Tuning a nanobody against a DUF1508 protein

The target is a DUF1508 domain-containing protein from unclassified Candidatus Rokubacteria, possibly just one domain of it: MGVGSGKPGGTEASMTLHIVEIRGRAMWWTWMIRDSAGVLLEESRTQFRSAEAAELQGRTRIAELKIPG

The starting binder is a nanobody of 122 residues: QLQLVESGGGLVQPGGSLRLSCAASGFSISNYLMAWVRQPHGKGLEYIATIMALGGSTWYSDSVKGRFTISRDNAKNTLYLQMNSLKPEDTAMYYCAKTDYFRGGSGEMEYKGQGTQVTVSS

Modelled complex:
């Protein structure tokens, strides 16, 4: 049983950040932001060479989405 | 319950074409990065094509680039692989895969189906 079988760290405004490895060509990473029901809200327009870089941009994007106009 | 069911495989001559389908149930493929993976007999898994959820950007391995095309029809909840200019080396079991990862973790695939056999031979 992986530690990831439980809940995401979803105390933030019902959005969760998913870091996804893109397999098919070299190891590339992207991020996806979903609501509490798992519906995809946004995916990154750029890809990253590390999970850490994807996570940093994804967290920045979530913060931007929480700043209403 | 989540299911992926691959179909469309078969025996084909070199130079031929096949179109594989992957029908998904229990989830919407529009929410996930989807992939095709193949396994030649006695060998490991090879990721050959990937398609992004919203933007539709695709990635192909060098072994199939230019010959295979991944696509999806979200209304039918179905993923496709158009395979052209088939070679004996393409003989393998073909699987579609749903991929997603929890924050801070990594994983190869959350789920794949039972596969469909493609055999390229004279």
């Amino acid at each position: 049983m992986g530690v990831g079988s439980g809940k995401p760290g979803g105390t933030e405004a019902s959005m969760t950040l998913h870091i996804v490895e893109i397999r098919g060509r070299a190891m590339w990473w992207t991020w996806m932001i979903r609501d509490s029901a798992g519906v995809l809200l946004e995916e990154s327009r750029t890809q990253f060479r590390s999970a850490e870089a994807a996570e940093l941009q994804g967290r920045t994007r979530i913060a931007e989405l929480k700043i209403p106009g | 319950q989540l299911q992926l069911v691959e179909s469309g495989g078969g025996l084909v001559q070199p130079g031929g074409s096949l179109r594989l389908s992957c029908a998904a149930s229990g989830f919407s493929i529009s929410n996930y990065l989807m992939a095709w993976v193949r396994q030649p007999h006695g060998k490991g898994l090879e990721y050959i094509a990937t398609i992004m959820a919203l933007g539709g950007s695709t990635w192909y391995s060098d072994s199939v680039k230019g010959r295979f095309t991944i696509s999806r029809d979200n209304a039918k909840n179905t993923l496709y692989l158009q395979m052209n200019s088939l070679k004996p080396e393409d003989t393998a079991m073909y699987y579609c895969a749903k991929t997603d990862y929890f924050r801070g973790g990594s994983g190869e695939m959350e789920y794949k189906g039972q596969g469909t056999q493609v055999t390229v031979s004279s």

The site combines strand residues of the target, including H18, I22, T30, R34 and E43, with loop residues such as R23 and L40. The nanobody's first binding loop, CDR1, meets target R34 and L40, while CDR2 gathers around E43 and CDR3 reaches H18. Numbering runs sequentially along each chain, without an antibody scheme.

Every structure and outcome here is computed, and none is measured. Each variant is compared with its parent, the best design so far.

What does M109I do? M109, in the binder's CDR3, has no lasting contact with the target.

Prediction: The modelled interface deteriorates, and the parent stays. The variant cannot be placed reliably on the target, and the contacts do not explain why.

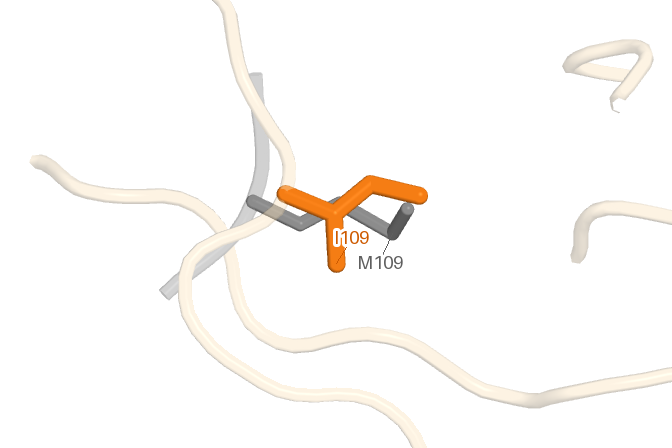
M109I overlaid on the parent's pose, with the old side chain gray and the new one orange; target residues, blue in close-ups, are too distant to appear. Dashes in these pictures mark polar contacts in a single prediction; some don't hold up in repeat predictions, and the text doesn't count them.

What about G55N in CDR2? The glycine hydrogen-bonds to target E43 through its backbone.

Prediction: The modelled interface improves, and G55N is carried forward. Asparagine keeps the backbone bond and adds a side-chain hydrogen bond to E43, whose carboxylate suits an amide donor. That probably outweighs losses elsewhere, including a salt bridge between binder D100 and target R34.

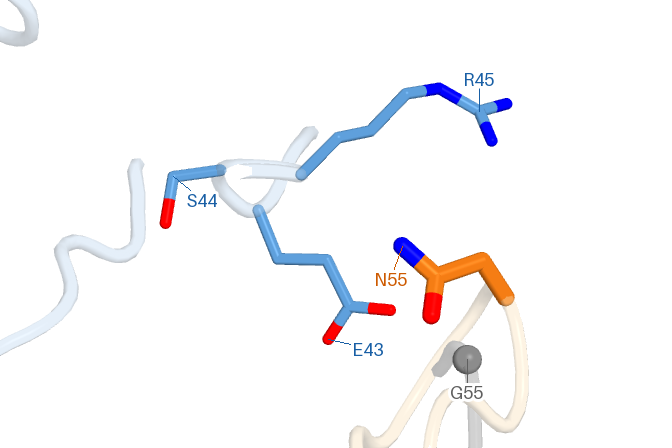
G55N beside target E43, S44 and R45.

How does Y101S fare? The binder's tyrosine, in CDR3, rests against target H18.

Prediction: The modelled interface is about the same, so the parent keeps Y101. Serine also contacts H18, which suggests that the ring is dispensable in this parent.

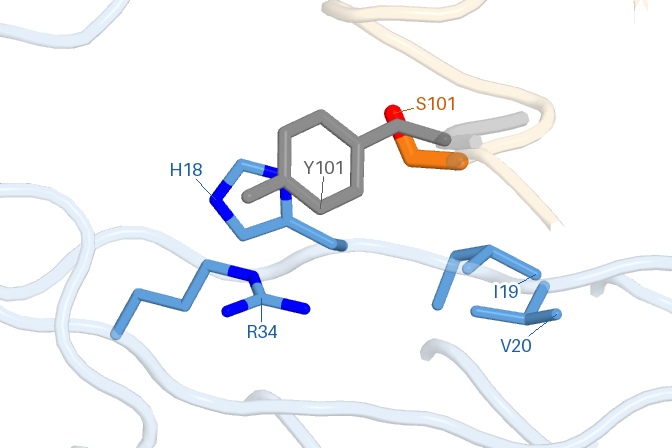
Y101S with target H18, I19, V20 and R34.

What happens when S30G, Y32L, T50P and F102Y come together? Binder S30 grazes target L40, Y32 lies against R34, and T50 against I22. Binder F102 contacts target E21 and shares a backbone hydrogen bond with I19.

Prediction: The modelled interface deteriorates, with no dependable binding arrangement, and the set is dropped. Proline may disturb the strand leading into CDR2, but no single mutation can be blamed.

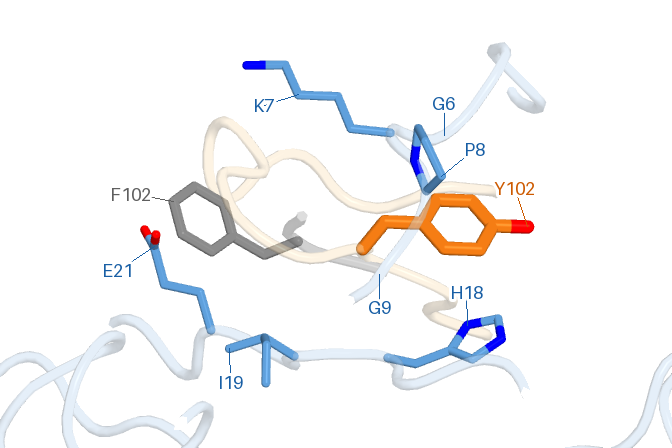
F102Y near target H18, I19, E21 and the stretch from G6 to G9.

What does N55P change? The binder's asparagine holds target E43 through both backbone and side chain.

Prediction: The modelled interface deteriorates sharply, and N55 stays. The binder's placement becomes uncertain. Proline has neither a backbone NH nor a side-chain donor, so it likely removes this position's hydrogen bonding to E43.

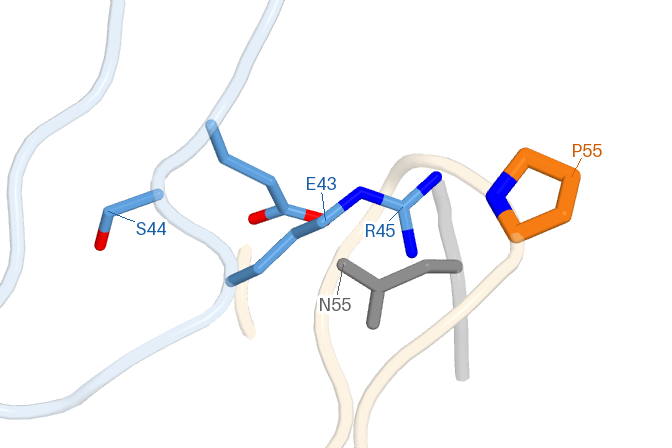
N55P beside target E43, S44 and R45.

And M52Y? This CDR2 methionine nestles against target T30 and E43.

Prediction: The modelled interface deteriorates greatly, leaving no convincing pose, and M52 is retained. A rigid aromatic ring may not fit where a flexible methionine does.

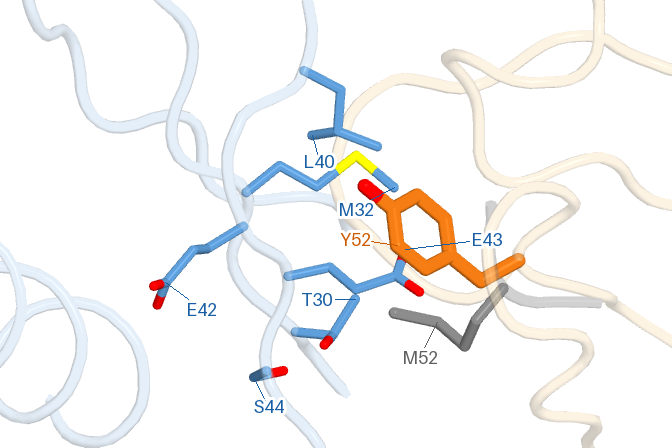
M52Y overlaid on the parent's pose, near target T30, M32, L40 and E43.

What comes of Y101N? The parent's tyrosine still leans on target H18.

Prediction: The modelled interface is essentially unchanged, and the parent stands. Asparagine only brushes target I19, and binder T99 loses contact with target V20. As with serine, giving up the ring seems to cost little.

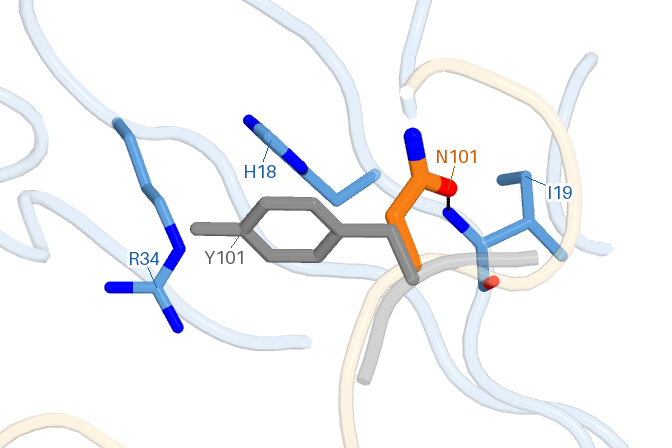
Y101N with target H18, I19 and R34.

How does N55Y compare? It replaces the binder's asparagine, whose amide and backbone both bond to target E43.

Prediction: The modelled interface deteriorates, so N55 remains. Tyrosine keeps the backbone bond and lies against target E43 and R45, but the side-chain hydrogen bond is gone. Added packing apparently cannot replace a compact polar group here.

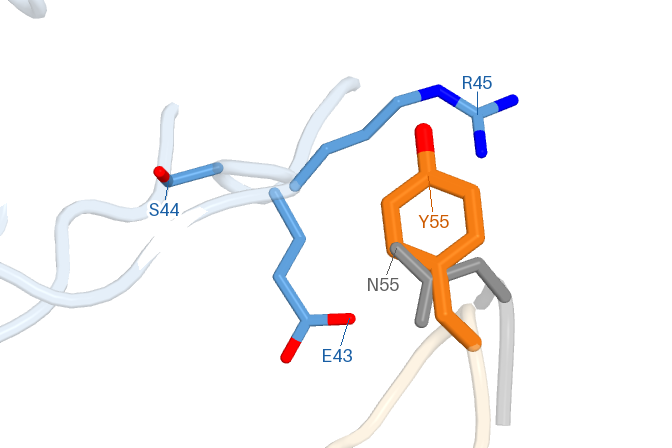
N55Y beside target E43, S44 and R45.

What follows from L33H in CDR1? The leucine makes glancing contact with target V20, I22, T30 and M32.

Prediction: The modelled interface deteriorates, and L33 stays. Histidine presses against target T30 and M32 and hydrogen-bonds to E43, while binder Y47 and T99 lose their contacts with target I22 and V20, respectively. Burying a polar ring in this largely hydrophobic patch may cost more than the new bond returns.

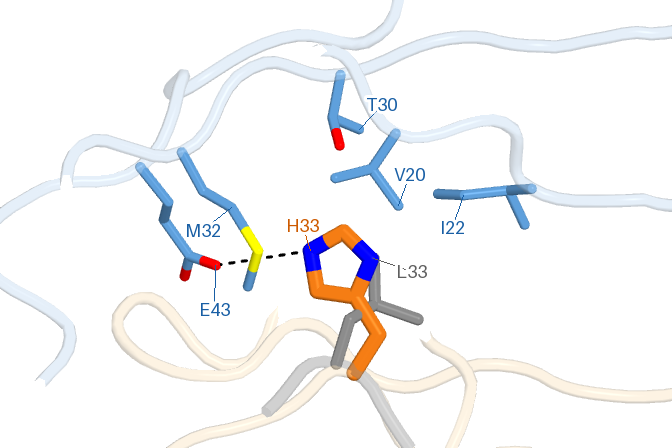
L33H among target V20, I22, T30, M32 and E43.

What about M52N, A53K, L54F and D100R at once? Binder M52 contacts target T30 and E43, and L54 sits against L40, E42 and E43. The backbones of binder A53 and L54 bond to E43, while D100 skims target V20.

Prediction: The modelled interface deteriorates severely, and the set is discarded. No reliable pose emerges. Rebuilding so much of the loop around E43 is a plausible cause, though the individual effects cannot be separated.

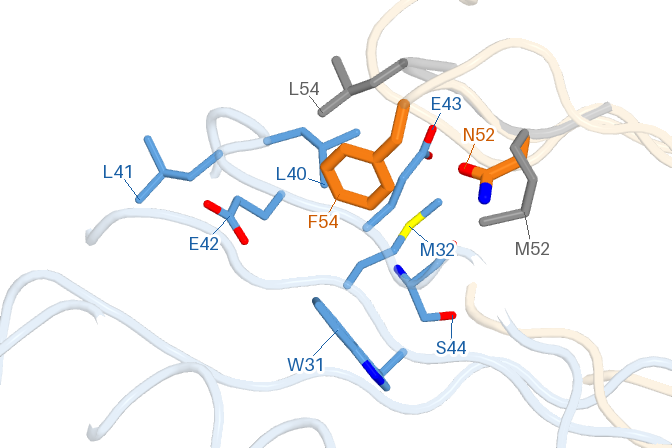
L54F and M52N overlaid on the parent's pose, near target M32, L40, E42 and E43.

How do L54I, N55V, Y101W and F102L fare together? Binder L54 and N55 hydrogen-bond to target E43, with L54 also touching L40 and E42. In CDR3, Y101 meets target H18, and F102 meets I19 and E21.

Prediction: The modelled interface deteriorates steeply, with no trustworthy placement, and the parent is kept. Isoleucine and valine branch close to the backbone and might strain the CDR2 turn, but the CDR3 mutations could also contribute.

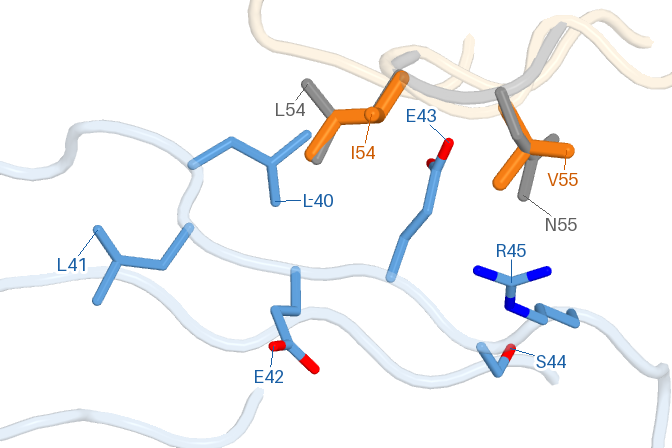
L54I and N55V along target residues L40 to R45.

What does D100G do? In this parent, the CDR3 aspartate has only a faint contact with target V20.

Prediction: The modelled interface improves, and D100G joins G55N. Glycine's contact with V20 is just as faint, but its neighbours gain. Binder F102 reaches target W29, and R103 settles against target I19 with a backbone-to-backbone hydrogen bond. Glycine's flexibility may help CDR3 lie along the target strand.

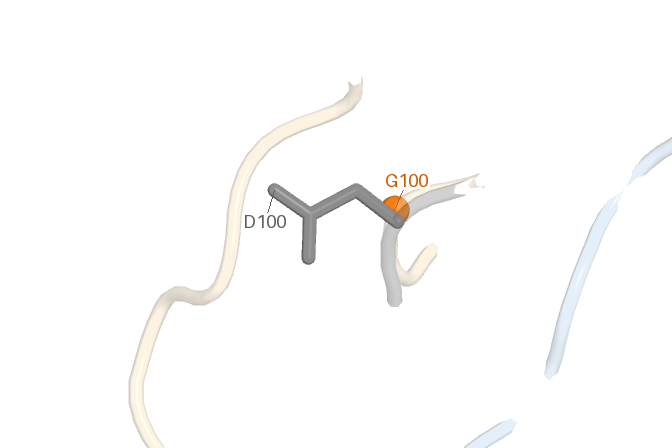
D100G, with no target residue near enough to be drawn.

What happens with I29F, S57I, Y101S and R103S? Binder I29 and S57 have no persistent target contact. Y101 touches target H18 and V20 and hydrogen-bonds to R34, while R103 pairs with target I19 and forms a salt bridge to target E55.

Prediction: The modelled interface improves greatly, and all four mutations are carried forward. Binder I57 now lies against target R45, S103 contacts H18 and bonds to the backbone of L17, and N55 bonds to the backbone of S44. On the binder, F29 still has no steady partner, and S101 only skims target H18, I19 and V20. The new contacts at 57 and 103 are plausible contributors, but neither is tested alone.

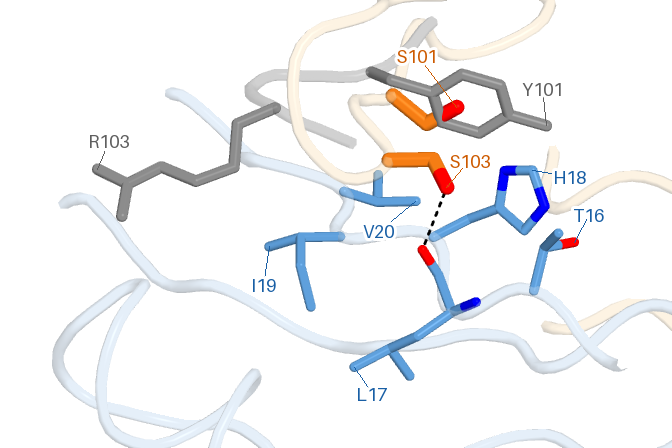
R103S and Y101S beside target T16 to V20, with the old binder overlaid on the new pose.

What about S101F? The binder's serine sits in light contact with target H18, I19 and V20.

Prediction: The modelled interface deteriorates sharply, and S101 stays. Phenylalanine touches the same residues just as lightly, while binder T99 and S103 lose their packing with target V20 and H18, respectively. Tyrosine is tolerated in earlier parents, so size alone is no explanation. The remodelled CDR3 may accommodate a ring less well, but the contacts do not settle it.

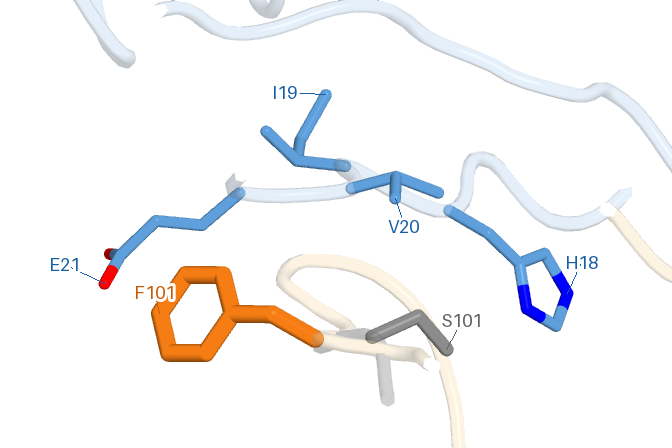
S101F with target H18, I19, V20 and E21.

How does the combination L33I, A53S, L54D and T99F do? Binder L33 rests on target M32, T99 on V20, and L54 on L40 and E43. The A53 and L54 backbones also bond to E43.

Prediction: The modelled interface deteriorates badly, without a credible pose, and none of these is kept. Aspartate at 54 would bring negative charge close to target E42 and E43, although the other mutations may share responsibility.

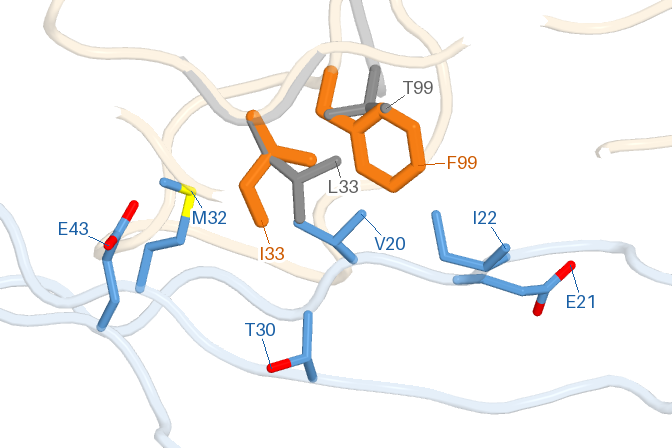
L33I and T99F overlaid on the parent's pose, near target V20, I22, T30 and M32.

What does L33H do in the current parent? The binder's leucine now sits against target M32.

Prediction: This time the modelled interface deteriorates severely, and the binder has no well-defined placement. L33 is retained. Both histidine results fit the idea that this patch prefers a nonpolar partner.

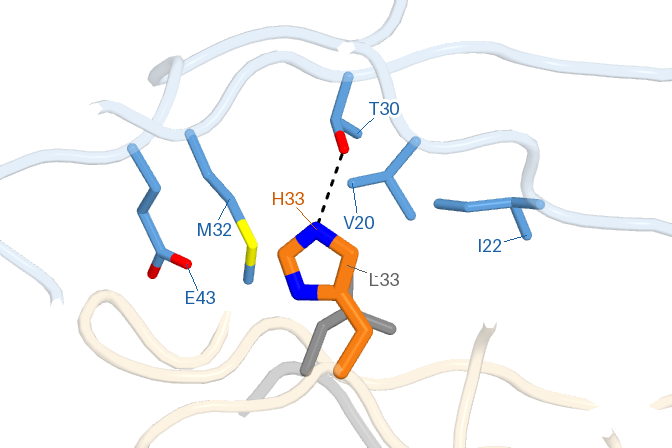
L33H with target V20, I22, T30, M32 and E43.

What comes of N55Y, I57L, F102M and S103Q? Binder N55 bonds to target E43 and S44, and I57 contacts R45. In CDR3, F102 pairs with the backbone of target I19, and S103 engages L17 and H18.

Prediction: The modelled interface deteriorates greatly, so the parent stands. The pose shifts, with Y55 spreading over target E42, E43 and R45, and L57 over R45 to Q47. The M102 backbone bonds to target H18, which Q103 merely brushes. Losing the bonds to L17 and I19, along with packing at target I22 and M32, probably outweighs the gains, though no one mutation is isolated.

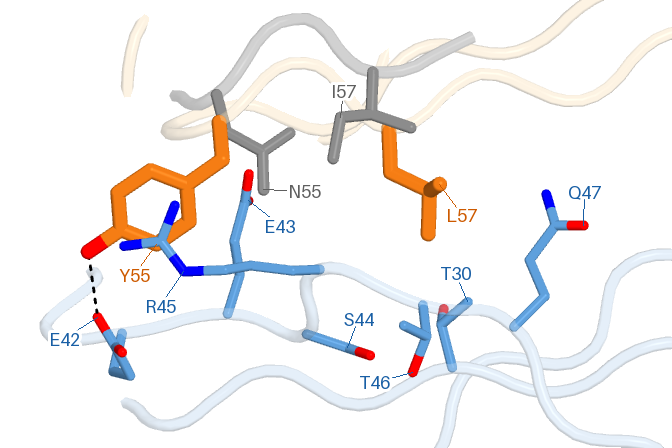
N55Y and I57L near target T30 and E42 to Q47.

And T50L? The binder's threonine, at the base of CDR2, lies against target I22.

Prediction: The modelled interface deteriorates steeply, and T50 stays. Leucine still touches I22, but the pose moves and binder S103 loses target L17 and H18. The larger side chain may tilt the binder enough to loosen CDR3.

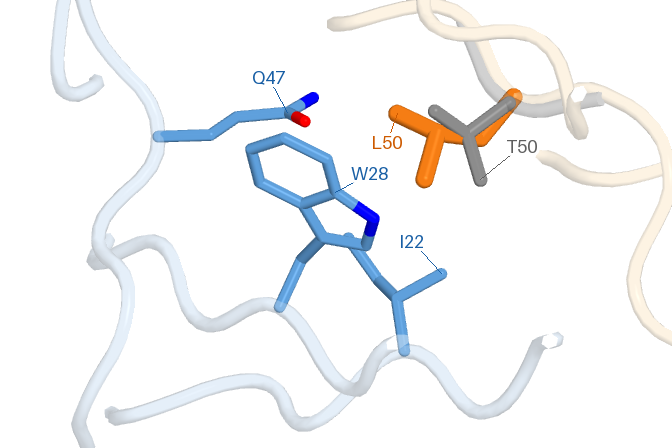
T50L with target I22, W28 and Q47.

The best design overall carries I29F, G55N, S57I, D100G, Y101S and R103S. Its modelled interface is far better than the starting one and is predicted with confidence.

Its sequence is: QLQLVESGGGLVQPGGSLRLSCAASGFSFSNYLMAWVRQPHGKGLEYIATIMALNGITWYSDSVKGRFTISRDNAKNTLYLQMNSLKPEDTAMYYCAKTGSFSGGSGEMEYKGQGTQVTVSS

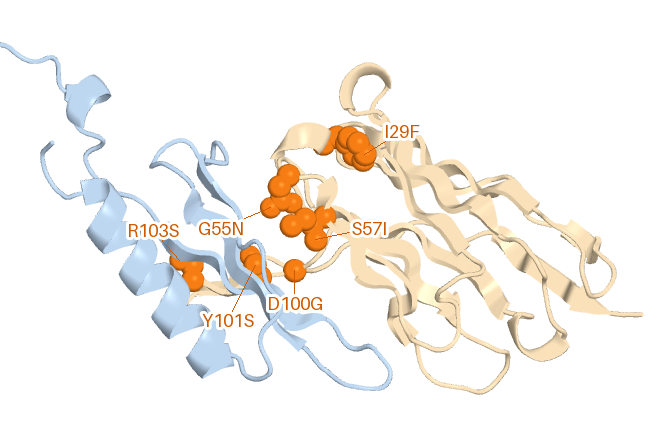
The final complex, with the target pale blue, the binder pale orange and the side chains that differ from the start as orange spheres.

The predictions favor a binder that surrounds target E43 with backbone hydrogen bonds from positions 53 to 55. Asparagine is the best residue tried at 55. Around it, flexible M52 meets E43, while nonpolar L54 and I57 cover target L40 and R45. In CDR1, N31 and Y32 hold target R34.

Across the middle of the site, they favor leucine at binder position 33 against target M32 and compact threonine at 50 against I22, flanked by the binder's aromatic Y47 and W59. In CDR3 they favor glycine at 100, with small serines at 101 and 103 in the best combination. This places T99 on target V20, the F102 backbone on I19 and the S103 hydroxyl on the L17 backbone.

The predictions argue against proline or tyrosine at binder position 55, tyrosine at 52, histidine at 33, leucine at 50, isoleucine at 109 and, in the final loop, phenylalanine at 101. Overall, this target appears to reward well-placed backbone hydrogen bonds, supported by side chains that fit without displacing them.